A minibinder against the hydrogenase maturation factor HypA

HypA is a nickel-binding protein that helps hydrogenases mature. The target here comes from an unclassified Nitrospinota bacterium, and its sequence may cover only one domain. The site takes in the amino terminus and first helix, a strand near the carboxyl terminus, and a loop bearing aromatic side chains.

Target sequence: MHELSIVQNILEIAESEARKNNAAKIIKVWLKIGEMSGVVADSITFCFEALKSNTIARDAELLIDHVPLTGRCKNCGNNFQISNYIFKCNTCNNTDIEIISGRELFVDELEVE

Starting binder, 92 residues: MRRLRVGFPWYLELRQVSEEEAERVAEEMIEMARRGEGDLFYYKDKDGNEILELEFREKDEDGNESLIIINLVLNSEGEFFVVYMKMPLILQ

Predicted starting complex, target first:
């Protein structure tokens, strides 16, 4: 399950950045999750709560910004939300689609003390 | 309290592949797992898409480690996609 591996990575990144900035404690973690990753936010939250206890993020709140997968049809210029891995324009049915958003997957910001 | 901007340099790519290429990708993922080079998972997501997933770590030329996740996806219309995710483990 990749959510567990992703959260382990998130916590490693967050602790590394906090320590580089001489912080003793992480209070908040802002995570940006694009729909293209296939990452389930509830699973991320569950894993974060399970893994944070032995870290300087043990009292941290996880805040998730969900970014929808959107595309632009190169044939007709229509912008639309892509769902279920179906890359087809909802207006003209063309499959030449440019991805505009939804590729995001990173730790955005930390609040520390 | 302080707010720290992180914003990691990471990489996420999706491409549609033919059934023939999907078979080759699946074979390679399975072989990597058989050699102990990664962890392989199979599941269906909430929308019924079938996912074969390989997770592994790699080092680049400079010794920087990243977590790599490769998903081979079969959607409800019978189309195949490869999603490649690369996440650095430590900021430089």
């Amino acid at each position: 399950m990749h959510e567990l591996s992703i959260v382990q990575n998130i916590l490693e990144i967050a602790e590394s950045e906090a320590r580089k900035n001489n912080a003793a404690k992480i209070i908040k973690v802002w995570l940006k999750i694009g729909e293209m990753s296939g990452v389930v936010a509830d699973s991320i939250t569950f894993c974060f709560e399970a893994l944070k206890s032995n870290t300087i993020a043990r009292d941290a709140e996880l805040l998730i910004d969900h970014v929808p997968l959107t595309g632009r049809c190169k044939n007709c210029g229509n912008n639309f939300q892509i769902s279920n891995y179906i890359f087809k324009c909802n207006t003209c049915n063309n499959t030449d689609i440019e991805i505009i958003s939804g590729r995001e997957l990173f730790v955005d910001e930390l609040e520390v003390e | 309290m302080r707010r720290l901007r992180v914003g990691f340099p990471w990489y996420l790519e999706l491409r549609q592949v033919s059934e023939e290429e999907a078979e080759r990708v699946a074979e390679e993922m399975i072989e990597m797992a058989r050699r102990g080079e990664g962890d392989l998972f199979y599941y269906k997501d909430k929308d019924g898409n079938e996912i074969l997933e390989l997770e592994f770590r790699e080092k680049d030329e400079d010794g920087n480690e990243s977590l790599i996740i490769i998903n081979l996806v079969l959607n409800s219309e019978g189309e195949f996609f490869v999603v490649y995710m690369k996440m650095p483990l430590i900021l430089q």

Every structure and binding effect described here is computed, not measured. Each step makes changes to the current lead, the best design so far, and these are carried forward only if they improve on it.

The first step is F8M/N71P. Binder Phe8 rests on target Ile13, and binder Asn71 grazes target Ser37. The pair is expected to leave the strength of the complex about unchanged. Met8 only brushes target Phe106 and Val107, Pro71 has no lasting contact, and binder Asn49 leaves target Tyr85. The Phe8 contact appears dispensable.

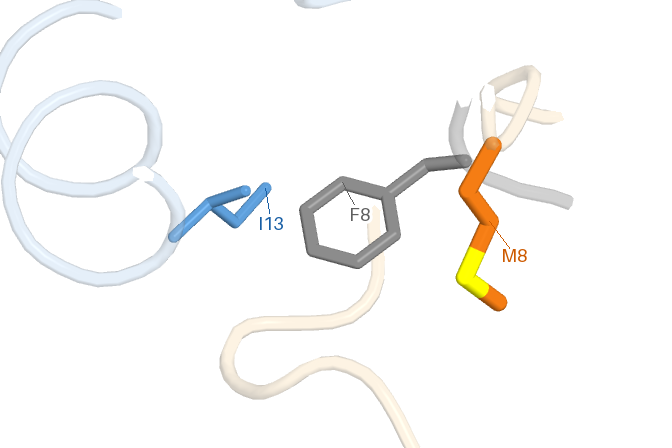
F8M beside target Ile13, with the old side chain gray, the new one orange and the target blue. Here and below, any dashes link polar atoms that lie close in one sampled model; only those that persist from model to model count as bonds in the text.

In L12E/S76E, binder Leu12 starts against target Met36, Ser37 and Arg103, and binder Ser76 skims target Ile86. If tested, this variant should come out behind the current lead in predicted binding. Glu12 keeps Met36 and Arg103 but loses Ser37, Glu76 disengages, and binder Arg5 loses its salt bridge to target Glu109. A carboxylate may be poorly suited to the partly nonpolar seat of Leu12.

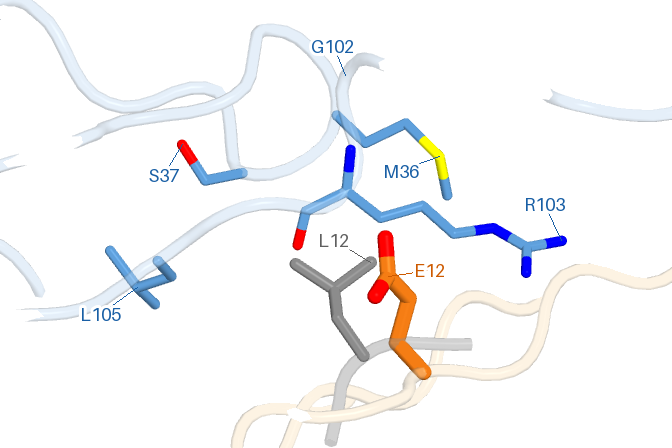
L12E among target Met36, Ser37, Arg103 and Leu105.

W10M/V73W replaces binder Trp10, which lies on target Leu105 and Phe106, and binder Val73, which meets target Tyr85. The resulting binder is predicted to hold the target far less well than the current lead. No reliable bound arrangement emerges, so contacts cannot explain the loss. Removal of the broad indole and crowding at Tyr85 are both plausible causes.

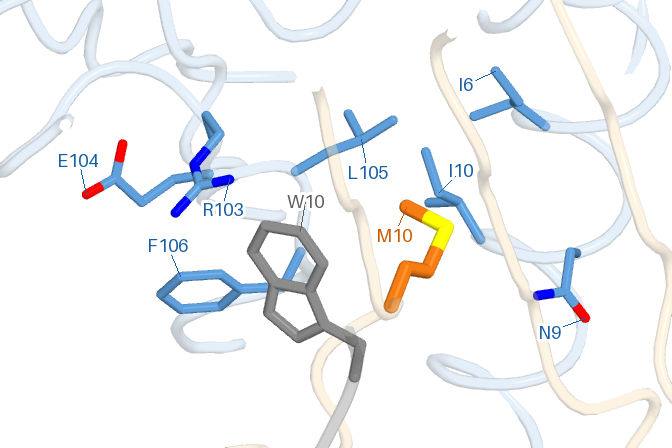
W10M near target Ile6, Ile10, Leu105 and Phe106.

V73T/E77R alters the same valine along with binder Glu77, which touches target Ile86 and forms a salt bridge with target Lys88. This variant is dropped, its modelled binding being far worse. Its placement on the target is uncertain. A hydroxyl in a nonpolar contact could be costly, as could a positive charge beside Lys88.

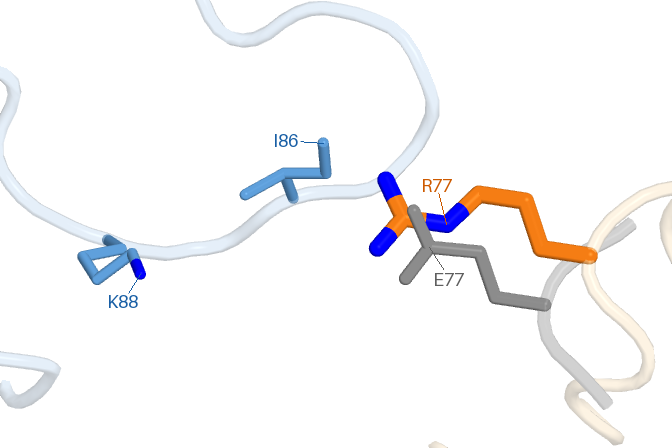
E77R with target Ile86 and Lys88.

R3Q/L4D falls in the binder's first strand. Arg3 lies on target Trp30 and pairs with Glu109, while Leu4 contacts target Asn21 and Val112 and shares backbone hydrogen bonding with Leu110. Compared with the current lead, the variant's computed binding is judged worse. Gln3 takes over Asn21 and the Leu110 backbone, and Asp4 ends up loosely beside target Asp108 and Glu109. The strand seems to slip in register, perhaps for want of its leucine anchor.

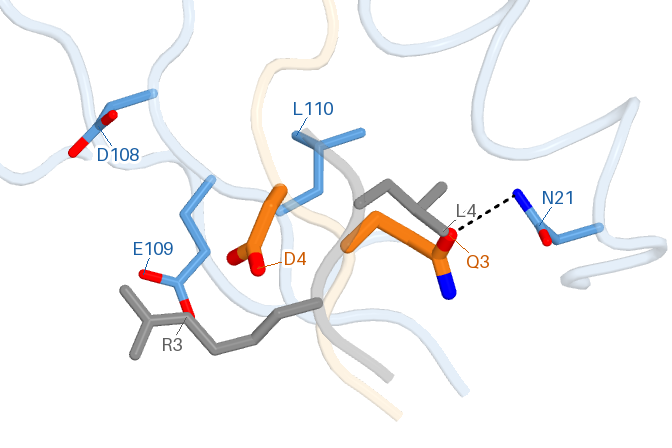
R3Q/L4D with target Asn21, Asp108, Glu109 and Leu110, the old binder laid onto the new pose.

D45M/Q92N involves light contacts, binder Asp45 with target Tyr85 and binder Gln92 with target Lys20. When binding is examined, the predicted result is a loss relative to the current lead. Neither new residue holds a contact, binder Asn49 leaves Tyr85, and binder Trp10 reaches target Ile10. These small shifts do not clearly explain the loss.

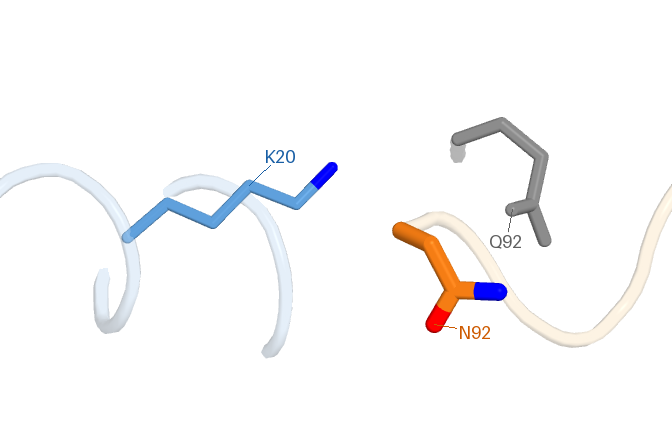
Q92N and target Lys20.

F8V/E77R removes the binder's ring from target Ile13 and reverses the charge facing target Lys88. The complex is expected to be about as strong as before. Val8 grazes target Phe106 and Val107, and Arg77 stays on target Ile86 despite the like charge nearby. Since E77R is tolerated here, V73T becomes the likelier cause of the large loss with V73T/E77R.

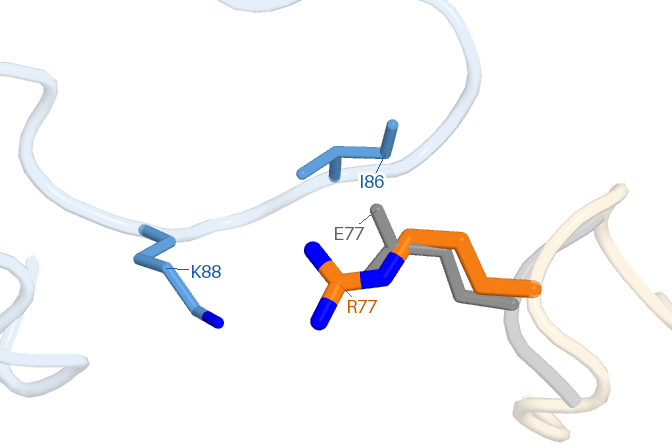
E77R beside target Ile86 and Lys88.

In G7N/E79S, binder Gly7 begins hydrogen-bonded to the backbone of target Val107 and Asp108, and binder Glu79 brushes target Tyr85. If tested, the variant is predicted to come out level with the current lead. Neither replacement keeps a steady contact, binder Arg5 loses target Glu109, and binder Leu12 loses target Arg103. This end of the strand pairing apparently has some slack.

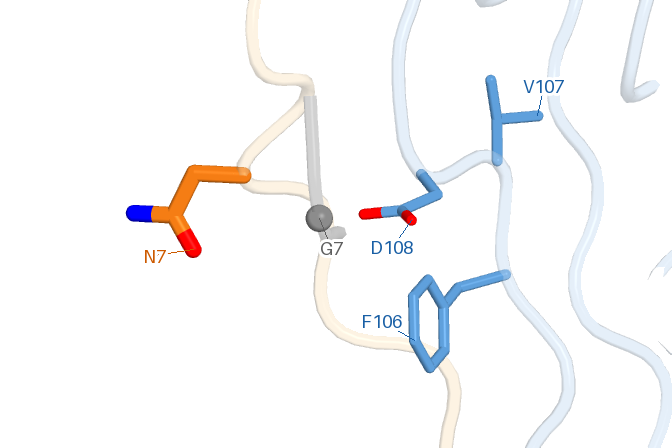
G7N along target Phe106, Val107 and Asp108.

R2A/L12R changes binder Arg2, which hydrogen-bonds to the backbones of target Asn21 and Val112, and binder Leu12, seated on target Met36, Ser37 and Arg103. The binder bearing both is modelled as sticking far worse than the current lead. No dependable pose results. Alanine cannot make arginine's side-chain bond, and Arg12 might repel Arg103, so either change could be responsible.

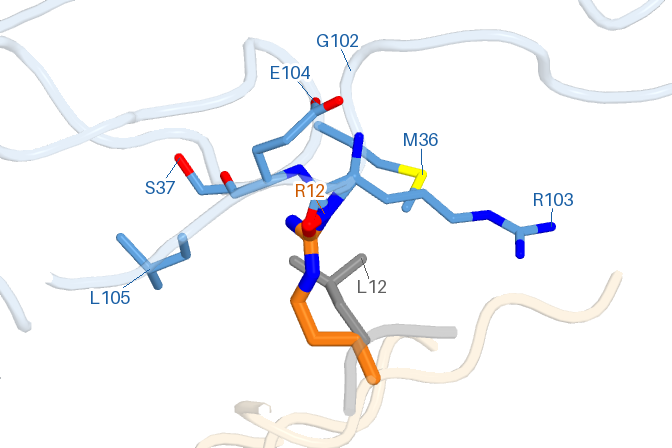
L12R among target Met36, Ser37, Arg103 and Leu105.

L4R/I69A replaces binder Leu4, on target Asn21 and Val112, and binder Ile69, on target His2 and Ile6. This variant is set aside, with weaker predicted binding. Arg4 merely skims target Asp108 and Glu109, and Ala69 scarcely reaches target Met1. Binder Gly7 loses its bond to Asp108, and binder Glu53 its packing on His2. Either charge at position 4 accompanies a similar displacement, suggesting a need for a nonpolar residue, although the smaller Ala69 may also contribute.

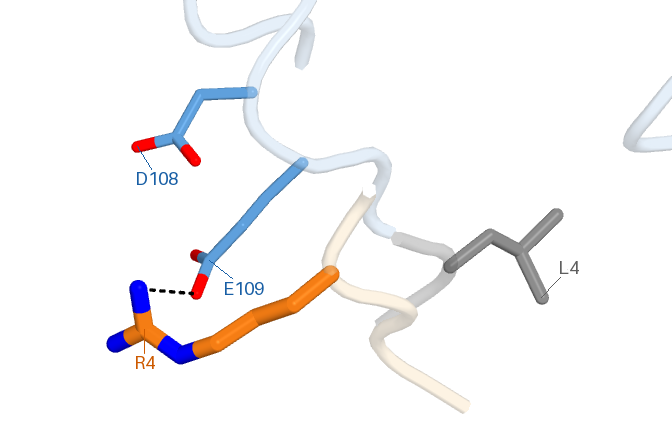
L4R with target Asp108 and Glu109, the old binder laid onto the new pose.

R5L/E53Q neutralizes binder Arg5, paired with target Glu109, and binder Glu53, hydrogen-bonded to target His2. Against the current lead, computed binding is judged equivalent. Leu5 lies on Glu109, Gln53 keeps the His2 bond, and binder Leu91 gains target Ile13. Neither charge seems essential.

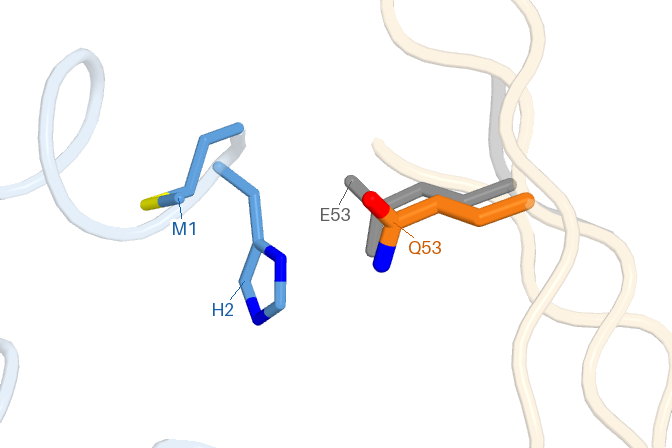
E53Q with target Met1 and His2.

N49L/L91Y concerns binder Asn49, against target Tyr85, and binder Leu91, which touches target Glu17 and bonds through its backbone to target Lys20. The predicted result for binding is parity with the current lead. Leu49 retains Tyr85 while Tyr91 disengages. New contacts, binder Val83 with Tyr85 and binder Ile90 with target Ile13, may compensate.

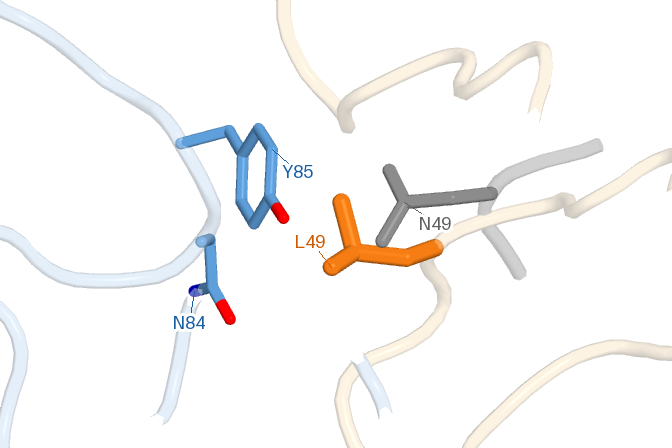
N49L beside target Asn84 and Tyr85.

F8H/M85L changes binder Phe8, on target Ile13, and binder Met85, on target Ser37. The pair is expected neither to strengthen nor to weaken the complex appreciably. His8 keeps Ile13, Leu85 turns to target Leu105, and a few other contacts rearrange. Position 8 again looks permissive.

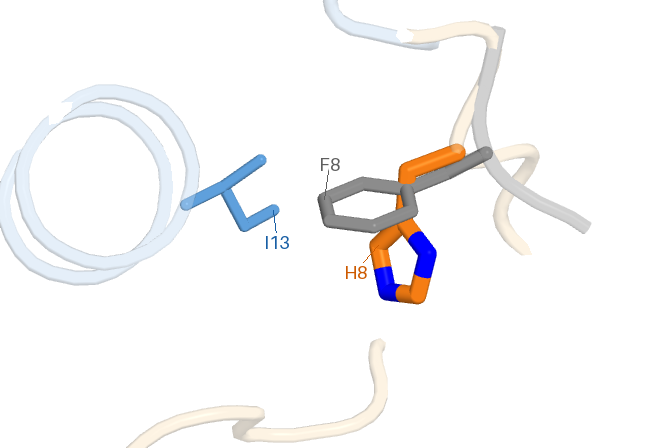
F8H and target Ile13.

M1G/E53S shortens the binder's Met1, which lies on target Glu111, and its Glu53, the partner of target His2. If tested, this variant is predicted to come out ahead, and it becomes the current lead. Gly1 only brushes the target's last residues, while Ser53 preserves the His2 hydrogen bond. His2 also gains packing from binder Phe41 and a further bond from binder Glu55, although binder Glu77 loses its salt bridge and binder Met87 leaves target Ile6. Serine may let its neighbours close around the histidine, but its effect cannot be separated from that of M1G.

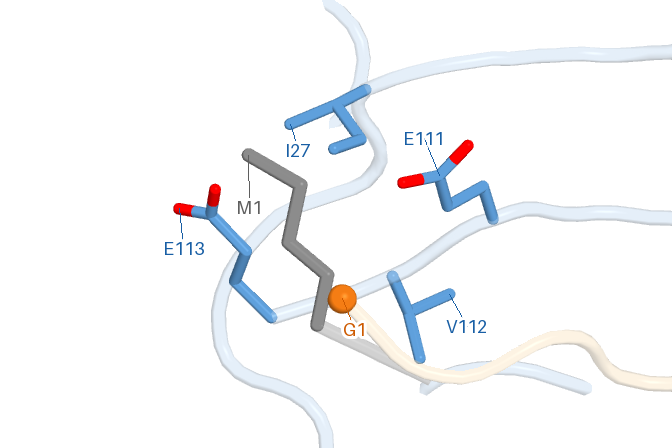
M1G near target Glu111, Val112 and Glu113.

L14I/F81S alters binder Leu14 and Phe81, which both press on target Tyr85 and Phe87, with Leu14 also reaching target Met36. This binder is predicted to stick less well than the current lead. Ile14 keeps the same partners, whereas Ser81 hardly reaches the rings. Lost aromatic packing is the likelier cause.

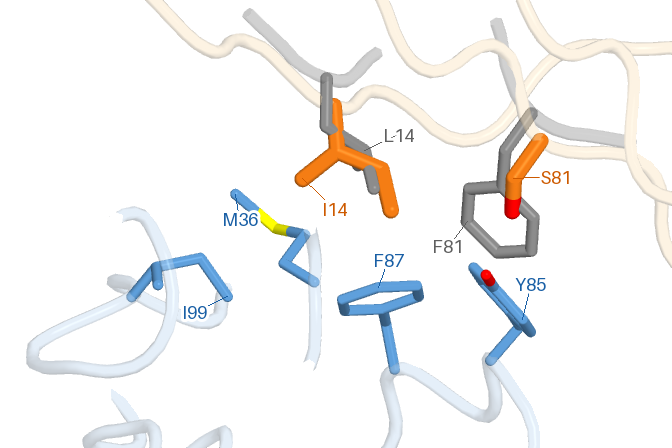
L14I/F81S with target Met36, Tyr85 and Phe87.

In K44Y/I90P, binder Lys44 has no lasting target contact and binder Ile90 grazes target Asn9. The variant is kept as the current lead, since its modelled binding is better. Tyr44 remains off the target, but Pro90 settles on Glu12, Ile13 and Ser16 of the target helix, and binder Met87 gains target Ile6 and Leu105. Proline may stiffen the tail in a fitting shape, though an indirect effect of Tyr44 is possible.

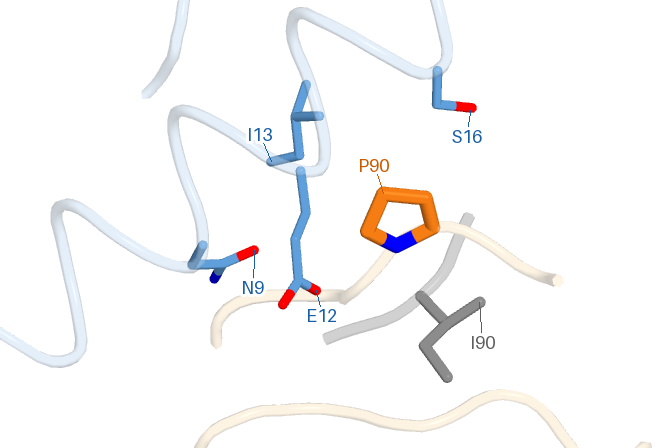
I90P along target Asn9, Glu12, Ile13 and Ser16.

D39S/F41L changes binder Asp39, which has no steady partner on the target, and binder Phe41, which covers target Met1 and His2. Set against the current lead, its computed binding is judged better, and both changes are carried forward. Leu41 keeps the same partners, Ser39 brushes His2, and binder Ser53 trades packing on His2 for a hydrogen bond from its backbone. Smaller side chains may again be accommodating the target's amino terminus.

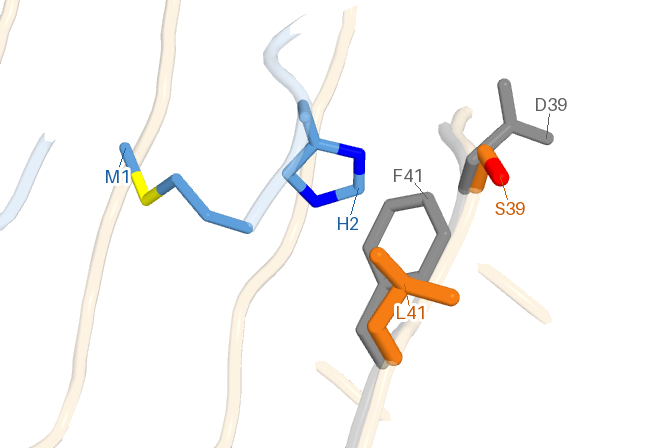
D39S/F41L with target Met1 and His2.

D47E/L89K replaces binder Asp47, on target Asn84, and binder Leu89, on target Asn9. Examined for binding, it gives predicted parity with the current lead. Glu47 bonds to the Asn84 backbone but approaches the like charge of target Glu35, and Lys89 exchanges its packing for a salt bridge with target Glu12. Gains and costs may cancel.

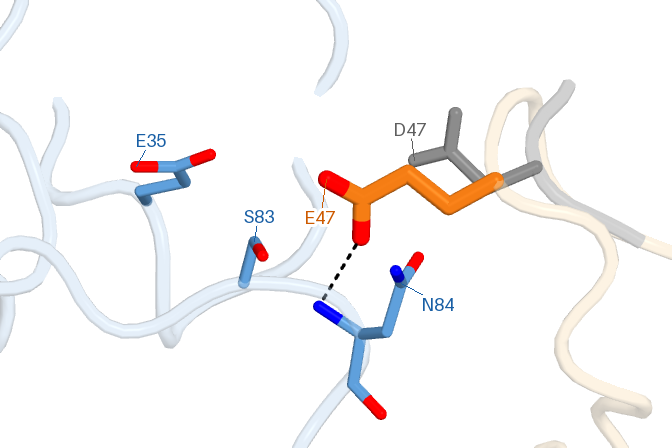
D47E near target Glu35, Ser83 and Asn84.

The best design carries M1G/D39S/F41L/K44Y/E53S/I90P. It is predicted to bind far better than the start, with a confidently modelled interface.

Final sequence: GRRLRVGFPWYLELRQVSEEEAERVAEEMIEMARRGEGSLLYYYDKDGNEILSLEFREKDEDGNESLIIINLVLNSEGEFFVVYMKMPLPLQ

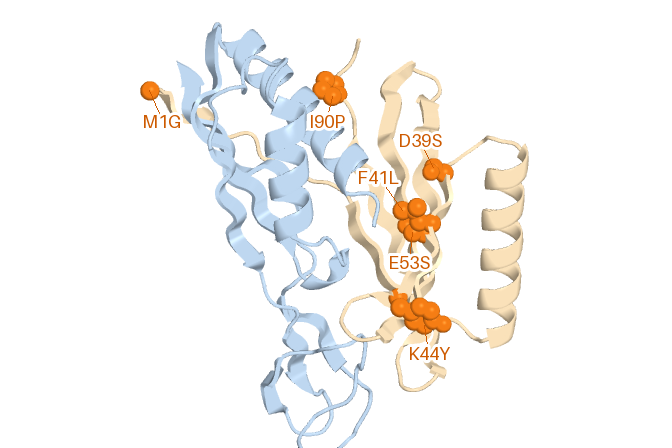
The final complex, with the target pale blue, the binder pale orange and the side chains that differ from the start as orange spheres.

The predictions favor a binder whose residues 2 to 7 pair with the backbone of target Val107 to Val112, with a nonpolar anchor such as leucine at position 4. They also favor keeping the binder's hydrophobic face: Trp10 between the target's first helix and its Leu105 and Phe106, Leu12 on target Met36, Ile69 by target His2 and Ile6, and Leu14, Val73 and Phe81 around target Tyr85 and Phe87. Near target Met1 and His2 they prefer compact side chains, with serine at binder positions 39 and 53 and leucine at 41, and against the helix they prefer proline at 90. Binder positions 5, 8, 49 and 77 appear more forgiving.

Because changes came in pairs, these individual assignments are inferences. On that basis, the predictions favor avoiding charge at binder positions 4 and 12, a polar or very bulky residue at 73, and smaller side chains at 2, 10, 69 and 81.